# Sequence edits in a minibinder against a 4Fe-4S binding protein

The target was a 4Fe-4S binding protein from Bacillota.

Target sequence: MAQKAGKYAAAVGCSGGELARRKIPREVLTGDCRQALAEHPEGILECRWGCLGLGSCAAVCKLGAIKVGARGVAEVDRDKCVGCGLCVKACPQGIIRLVPREQNIVVGCSSRDSGPETRKACDAGCIACGICVKNCPMGAIRLEDNHPVIDESLCVSCGMCASKCPRGVIKDVYGILGPQA

Starting binder sequence: LKEIIKDLKIIFPILKFLRWIYKKFIGLNKGKFNGKNKRKYYYYRKRIKRVIKKMLRRIRKKIRKL

Co-folded model of the target and the binder:
């Protein structure tokens, strides 16, 4: 019996987790991502956009398709995800988006900081180097607000950008043509 | 001259991808071929075939707009 999959799947725009510098230790955080932000207006991470690692997305996903992994960042199991979008709405950082299921290349950073600032805040964050833009054979990538944005109507998931990213920000969902998301 | 450059821009993405894939296959061969590599090659070949198909579809769409 074939399982029915939706046309879309969730993609998480952060790869930080343990690699992201923190203002507030994880051990003192109680509650979900929204409560943590409300309790700490000064910020939780040095990066203002990164995944907080507190699982608001996982709490709304009834299929177990998105979970906070061992690295402390939300991770999507593409084979379980049906693209319902509940996690998109649940994330107060706004870093989860729906992409076409055929899109196997995803961007794992949503930082709007300059390259030097991101380097200080996160070992996994995009430094806005533009290597992915320069080397995309389909012209599908542009830098918007200091991180890459992929035009899925042009992208063919070839993985050249993922293979060439010096920070490992651009991921292959299945790890075939680039680092696994 | 401009017409030749335009034609090259249409096919260049496929050539760039094929060159990159060729270099990647050379790297896999240096890692020695064994049973575990057979499964890796299968998934690579399957993905590469799908990528090339999508590239041709996108390029054909661009040609129709010209």
């Amino acid at each position: 019996m074939a399982q029915k999959a939706g046309k879309y799947a969730a993609a998480v725009g952060c790869s930080g987790g343990e690699l992201a510098r923190r203002k507030i230790p994880r051990e003192v955080l109680t509650g979900d991502c929204r409560q943590a932000l409300a309790e700490h207006p000064e910020g939780i991470l040095e990066c203002r956009w990164g995944c907080l690692g507190l699982g608001s997305c996982a709490a709304v996903c009834k299929l177990g398709a998105i979970k906070v992994g061992a690295r402390g960042v939300a991770e999507v199991d593409r084979d379980k995800c049906v693209g319902c979008g509940l996690c998109v709405k649940a994330c107060p950082q706004g870093i989860i988006r729906l992409v076409p299921r055929e899109q196997n290349i995803v961007v794992g950073c949503s930082s709007r900081d300059s390259g030097p600032e991101t380097r200080k805040a996160c070992d996994a964050g995009c430094i806005a180097c533009g290597i992915c833009v320069k080397n995309c054979p389909m012209g599908a990538i542009r830098l918007e607000d200091n991180h890459p944005v992929i035009d899925e109507s042009l992208c063919v998931s070839c993985g050249m950008c993922a293979s060439k990213c010096p920070r490992g920000v651009i991921k292959d969902v299945y790890g075939i043509l680039g680092p696994q998301a | 001259l401009k017409e030749i450059i335009k034609d090259l821009k249409i096919i260049f993405p496929i050539l760039k991808f094929l060159r990159w894939i060729y270099k990647k296959f050379i790297g896999l061969n240096k890692g020695k071929f064994n049973g575990k590599n057979k499964r890796k090659y299968y998934y690579y070949r399957k993905r590469i075939k799908r990528v090339i198909k999508k590239m041709l579809r996108r390029i054909r769409k661009k040609i129709r707009k010209l």

All structures and binding outcomes described here were computed, and none was measured experimentally.

## Design 1

Modeling suggested that, upon F17Y, Y43W and V51A, the binder lost much of its affinity relative to the starting sequence, which remained the reference. Binder residues F17 (helix 1) and V51 (helix 2) had both rested on target C158, while Y43 had only grazed target I176. The variant could not be placed reliably, so the cause was unresolved.

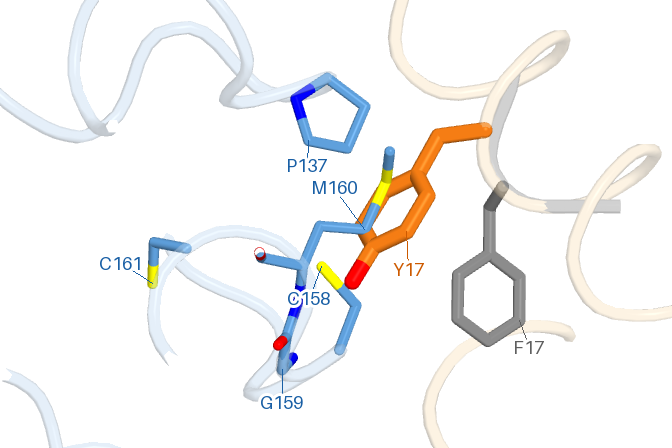
F17Y near target C158, G159 and M160, with the old side chain in gray, the new in orange and target residues in blue. Only one of the repeated predictions is pictured each time, with dashes for its possible hydrogen bonds; the text goes by what most predictions agree on, which may be fewer bonds.

## Design 2

As a result of W20M and N37V, predicted affinity fell sharply, and no dependable complex emerged. The binder's W20 had covered target G159, M160 and S163, whereas N37 had no lasting contact. Loss of the broad indole ring was therefore the likelier cause.

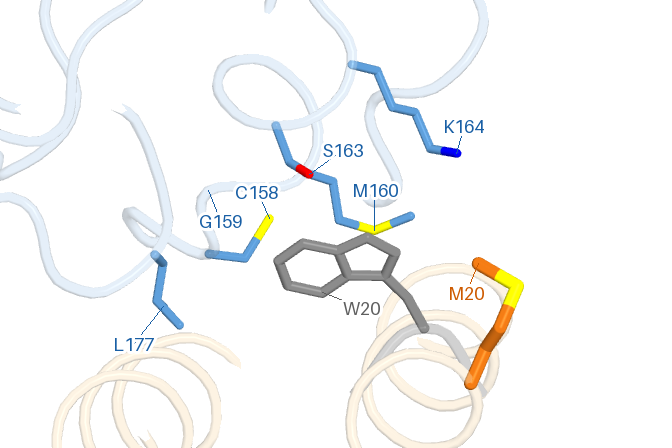
W20M beside target G159, M160 and S163.

## Design 3

In this model, V51I and K62F appeared to leave the binder worse at binding the target. Binder K62 had no stable partner, but V51 lay against target C158, where an extra carbon may have fitted poorly. The variant's position was too uncertain to confirm this.

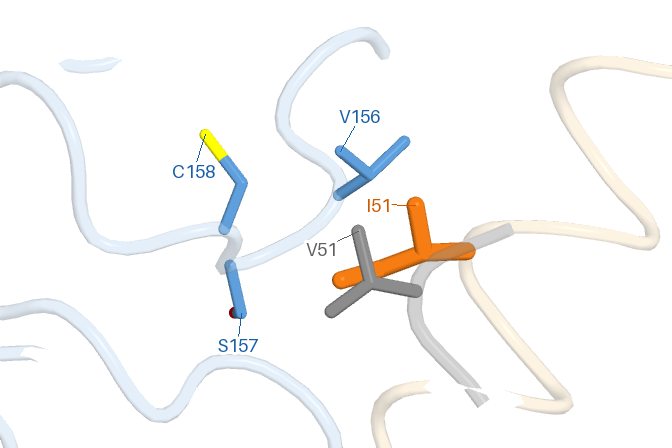
V51I with target V156, S157 and C158.

## Design 4

Modeling suggested that, upon W20I, R47L and M55V, the binder lost substantial affinity, along with any well-defined position. In helix 2, R47 had formed a salt bridge with target D172, which leucine cannot make, and M55 had reached target M138 and V156. With W20 also replaced, the loss could not be apportioned.

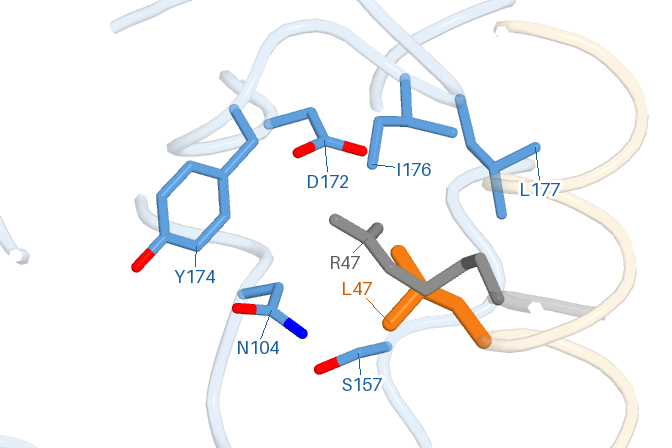
R47L among target N104, D172, I176 and L177.

## Design 5

As a result of Y43R, I48V and R58M, predicted affinity increased, and this design became the reference. Binder R43 hydrogen-bonded to the backbone of target Y174 and lay along I176, which the tyrosine had only brushed. M58 gave up a hydrogen bond to the target's S153 backbone but added L154 to its contact with M138, a nonpolar pair suited to methionine. V48 made no lasting contact. Either interface edit could have supplied the gain.

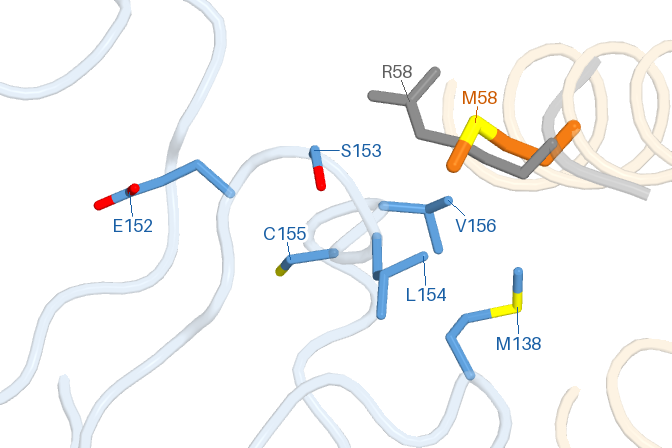
R58M near target M138, S153 and L154.

## Design 6

In this model, F17L, K54E and M58D appeared to leave the binder far worse at binding, with no reliable placement. Binder F17 had contacted target C158 and M160, K54 had lain on target V156, and M58 on target M138 and L154. Removing a ring and bringing two carboxylates to these nonpolar surfaces may both have been costly.

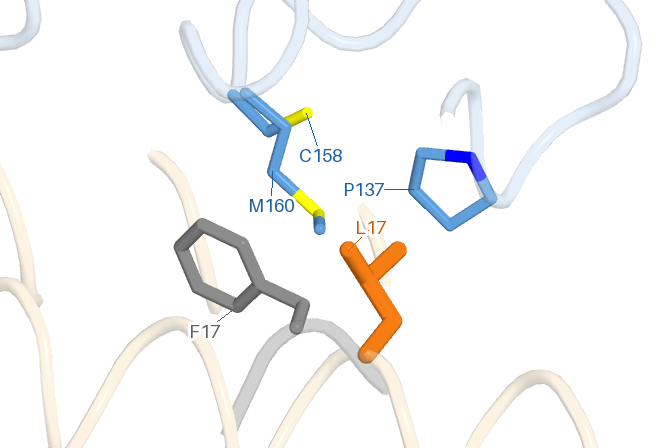
F17L with target P137, C158 and M160.

## Design 7

Modeling suggested that, upon K16S, Y44A and V51T, the binder lost considerable affinity. Its K16 had hydrogen-bonded to the backbone of target K134 and N135, and its Y44 had met target L177. Both were shortened, while position 51 acquired a hydroxyl beside target C158. No trustworthy structure was available to separate these effects.

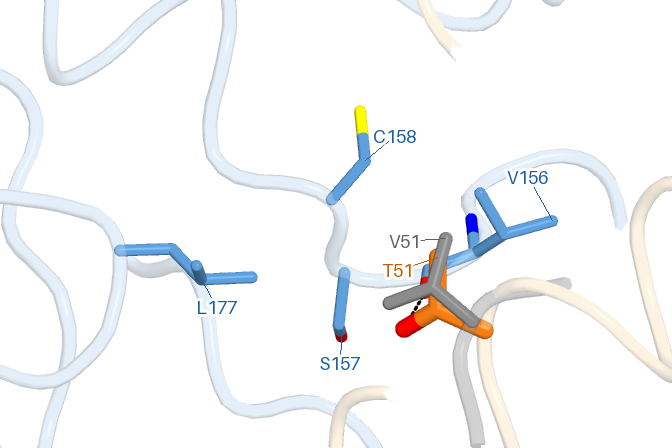
V51T near target V156, C158 and L177.

## Design 8

As a result of K24E, R43Q and K54H, predicted affinity dropped steeply, and the binding geometry became uncertain. Binder K24 had only skimmed target S163, but R43 had engaged target Y174 and I176, and K54 target V156. Shorter side chains may have missed these partners, and the binder also lost positive charge.

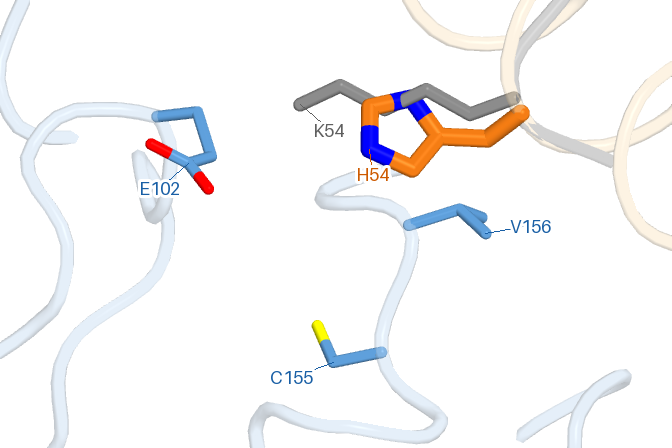
K54H beside target E102, C155 and V156.

## Design 9

In this model, R47H, V51L and K54F appeared to leave the binder much worse at binding, without a credible complex. The edits altered successive turns of helix 2, which faced target D172, C158 and V156, respectively. Histidine, shorter than arginine and mostly neutral, probably could not sustain the salt bridge, although the other edits may have contributed.

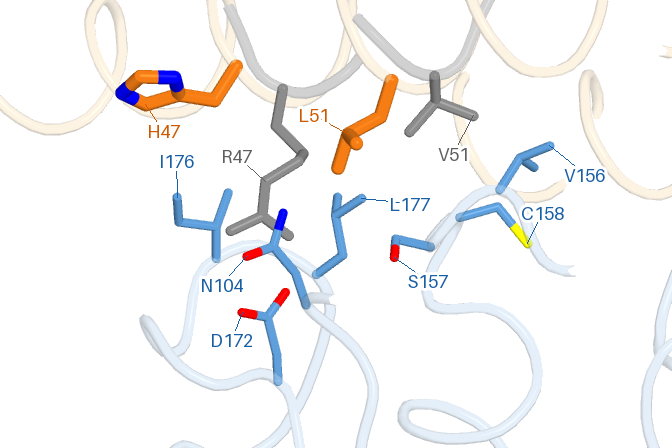
R47H and V51L with target V156, C158 and D172.

## Design 10

Modeling suggested that, upon K16V, K24L and M58L, the binder lost affinity. Binder V16 still touched target P137, but the lysine's backbone hydrogen bonds and contact with target M160 were gone. L24 only grazed target L177, and L58 kept methionine's partners. Binder F17 also left target C158 and M160, while W20 gained C158, suggesting that the loss arose along helix 1.

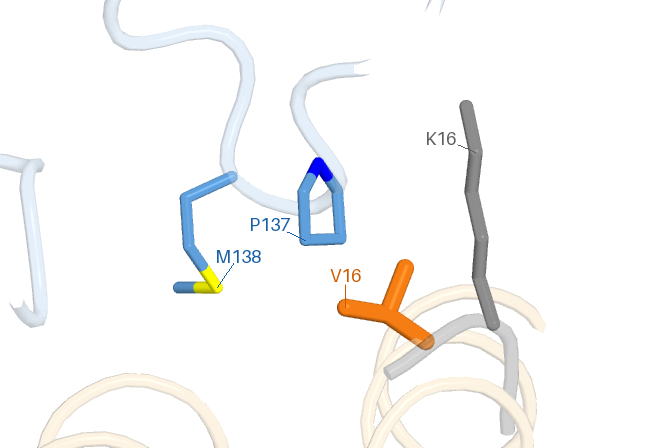
K16V near target P137 and M138.

## Design 11

As a result of P13L, F17Y and R47G, predicted affinity decreased greatly, and the binder could not be positioned with confidence. Its P13 had sat on target P137 and M138, and F17 on target C158 and M160. Glycine at 47 was a plausible cause, since it removed the salt bridge to target D172 and tends to destabilize helices.

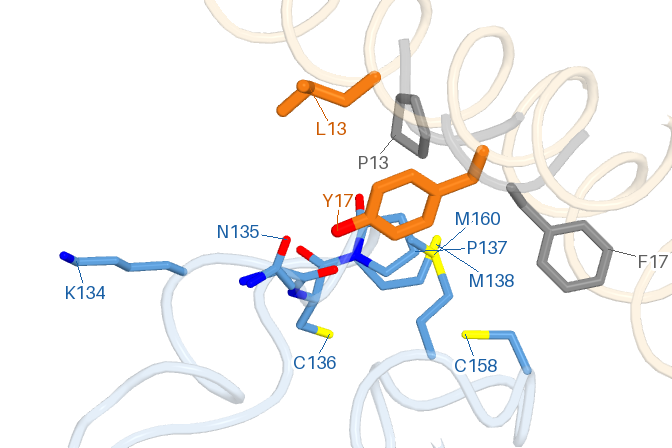
F17Y and P13L with target P137, M138, C158 and M160.

## Design 12

In this model, P13Y, F17Y and G27K appeared to leave the binder better at binding, and all three entered the reference. The binder shifted on the target. Its Y13 lay against target P137 and M160, while Y17 kept M160, exchanged C158 for G159 and hydrogen-bonded to S163, which phenylalanine's side chain could not do. Binder I10 and I14 reached target P137, I14 also met M138, and K16 lost its hydrogen bonds. K27 had no steady partner.

F17Y had also been present in designs 1 and 11, so its effect probably depended on the accompanying edits.

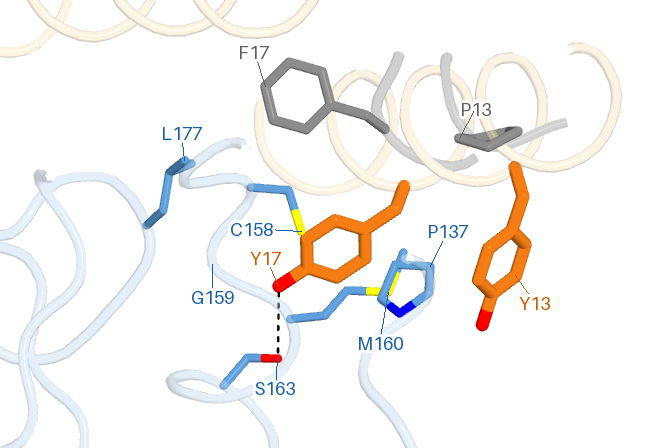
F17Y and P13Y with target P137, M160 and S163.

## Design 13

Modeling suggested that, upon F25M and Y44F, the binder gained affinity, and both edits were carried forward. Binder F44 rested on target L177, as the tyrosine had, and position 25 made no stable contact before or after. A ring without a hydroxyl might suit leucine better, but the contacts did not explain the gain.

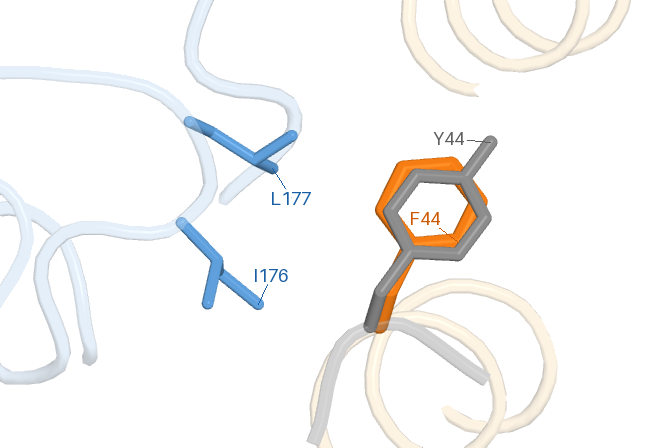
Y44F beside target I176 and L177.

## Design 14

As a result of R47N and R50L, predicted affinity fell markedly. Binder R47 had bridged to target D172, hydrogen-bonded to the S157 backbone and lain against N104, I176 and L177. Asparagine made only a hydrogen bond to N104. Binder L50 still touched target E102, though without a complementary charge. The collapse of the network at 47 seemed the main cause.

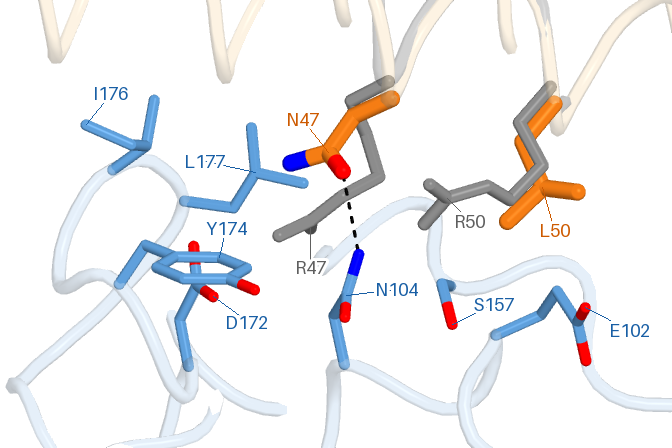
R47N and R50L with target E102, N104, S157 and D172.

## Design 15

In this model, Y13K, K49R and M58R appeared to leave the binder far worse at binding. Binder K13 lost target P137 and scarcely reached M160, while position 49 stayed without a stable partner. R58 kept target M138 and L154 and added hydrogen bonds to the S153 and L154 backbone. These evidently did not compensate, perhaps because the lost aromatic packing mattered more.

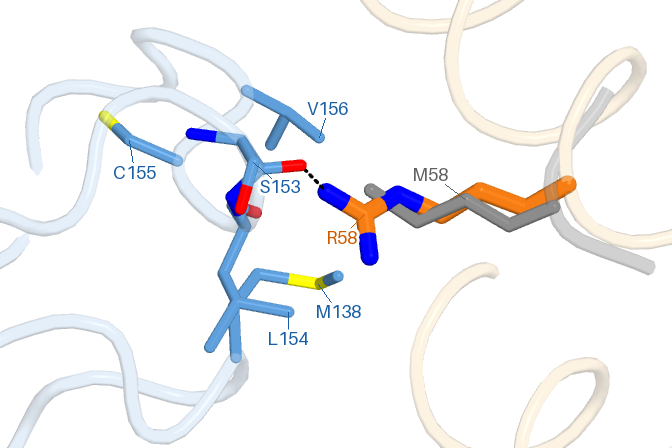
M58R near target M138, S153 and L154.

## Design 16

Modeling suggested that, upon Y13F, R47Q and M58L, the binder lost much of its affinity and had no dependable placement. Phenylalanine retained a ring to offer target P137 and M160, and leucine at 58 had preserved its contacts in design 10. Suspicion thus fell on glutamine, which cannot form a salt bridge with target D172.

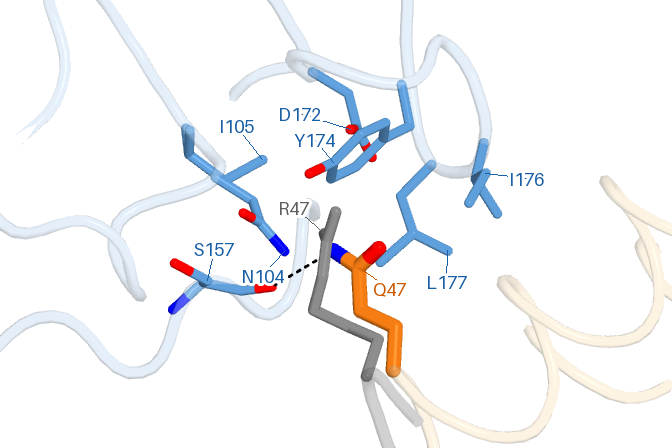
R47Q among target N104, S157 and D172.

## Design 17

As a result of I10M, L18R and M55Y, predicted affinity decreased sharply. Binder I10 had touched target P137, L18 target L177, and M55 target M138 and V156. A charge at 18 or a rigid ring at 55 could have disturbed these nonpolar contacts, but the modeled complex was too uncertain to tell.

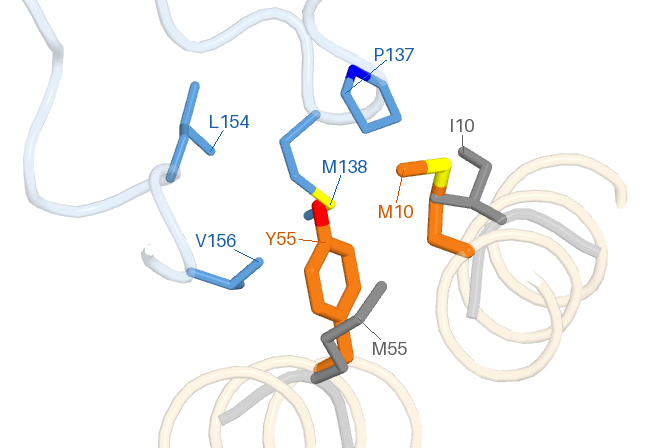
I10M and M55Y with target P137, M138 and V156.

## Design 18

In this model, I10A and R47Y appeared to leave the binder much worse at binding. Binder A10 still touched target P137. Y47 kept contact with target N104 and L177 and the hydrogen bond to the S157 backbone, but met D172 without a salt bridge. It also lost target I176, as did binder K40 and R43. Bulk apparently could not replace arginine's charge and reach.

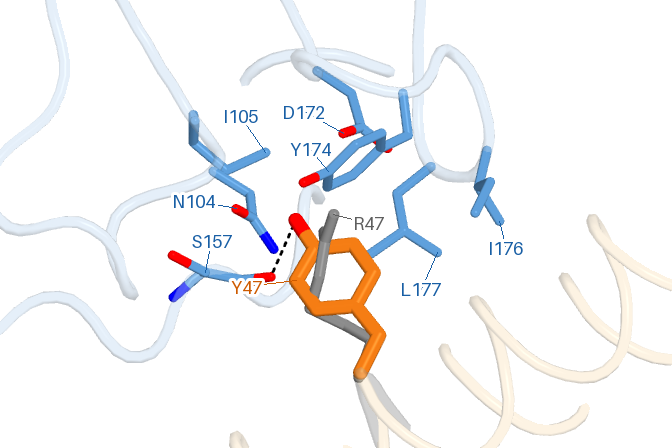
R47Y with target N104, S157, D172 and L177.

## The final binder and the target's preferences

Design 13 was the best overall, with a confidently modeled interface and far better predicted binding than the starting sequence. It carried P13Y, F17Y, F25M, G27K, Y43R, Y44F, I48V and R58M.

Final binder sequence: LKEIIKDLKIIFYILKYLRWIYKKMIKLNKGKFNGKNKRKYYRFRKRVKRVIKKMLRMIRKKIRKL

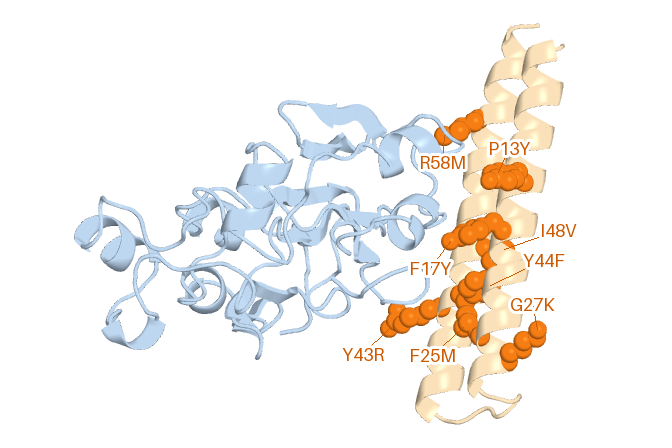
The final complex, with the target in pale blue, the binder in pale orange and side chains that differ from the start as orange spheres.

Because edits were always combined, preferences at single positions remained inferences. The predictions most consistently favored arginine at binder position 47, paired with target D172 and reaching S157, I176 and L177. They also favored R43, which in the final complex bridged to target D79, and K54, which lay on target V156 and hydrogen-bonded to the E152 and C155 backbone.

Elsewhere, the predictions favored largely nonpolar packing. On binder helix 1, this meant tyrosines at 13 and 17 over target M160, the latter bonded to S163, with I10 and I14 on target P137. Binder L18 and F44 covered target L177, while V51, M55 and M58 covered the patch formed by target M138, L154 and V156.

The changes to avoid, on these predictions, were replacing binder R47 or K54, altering the size or polarity of V51, exchanging M55 for valine or tyrosine, and placing a charge at 13, 18 or 58.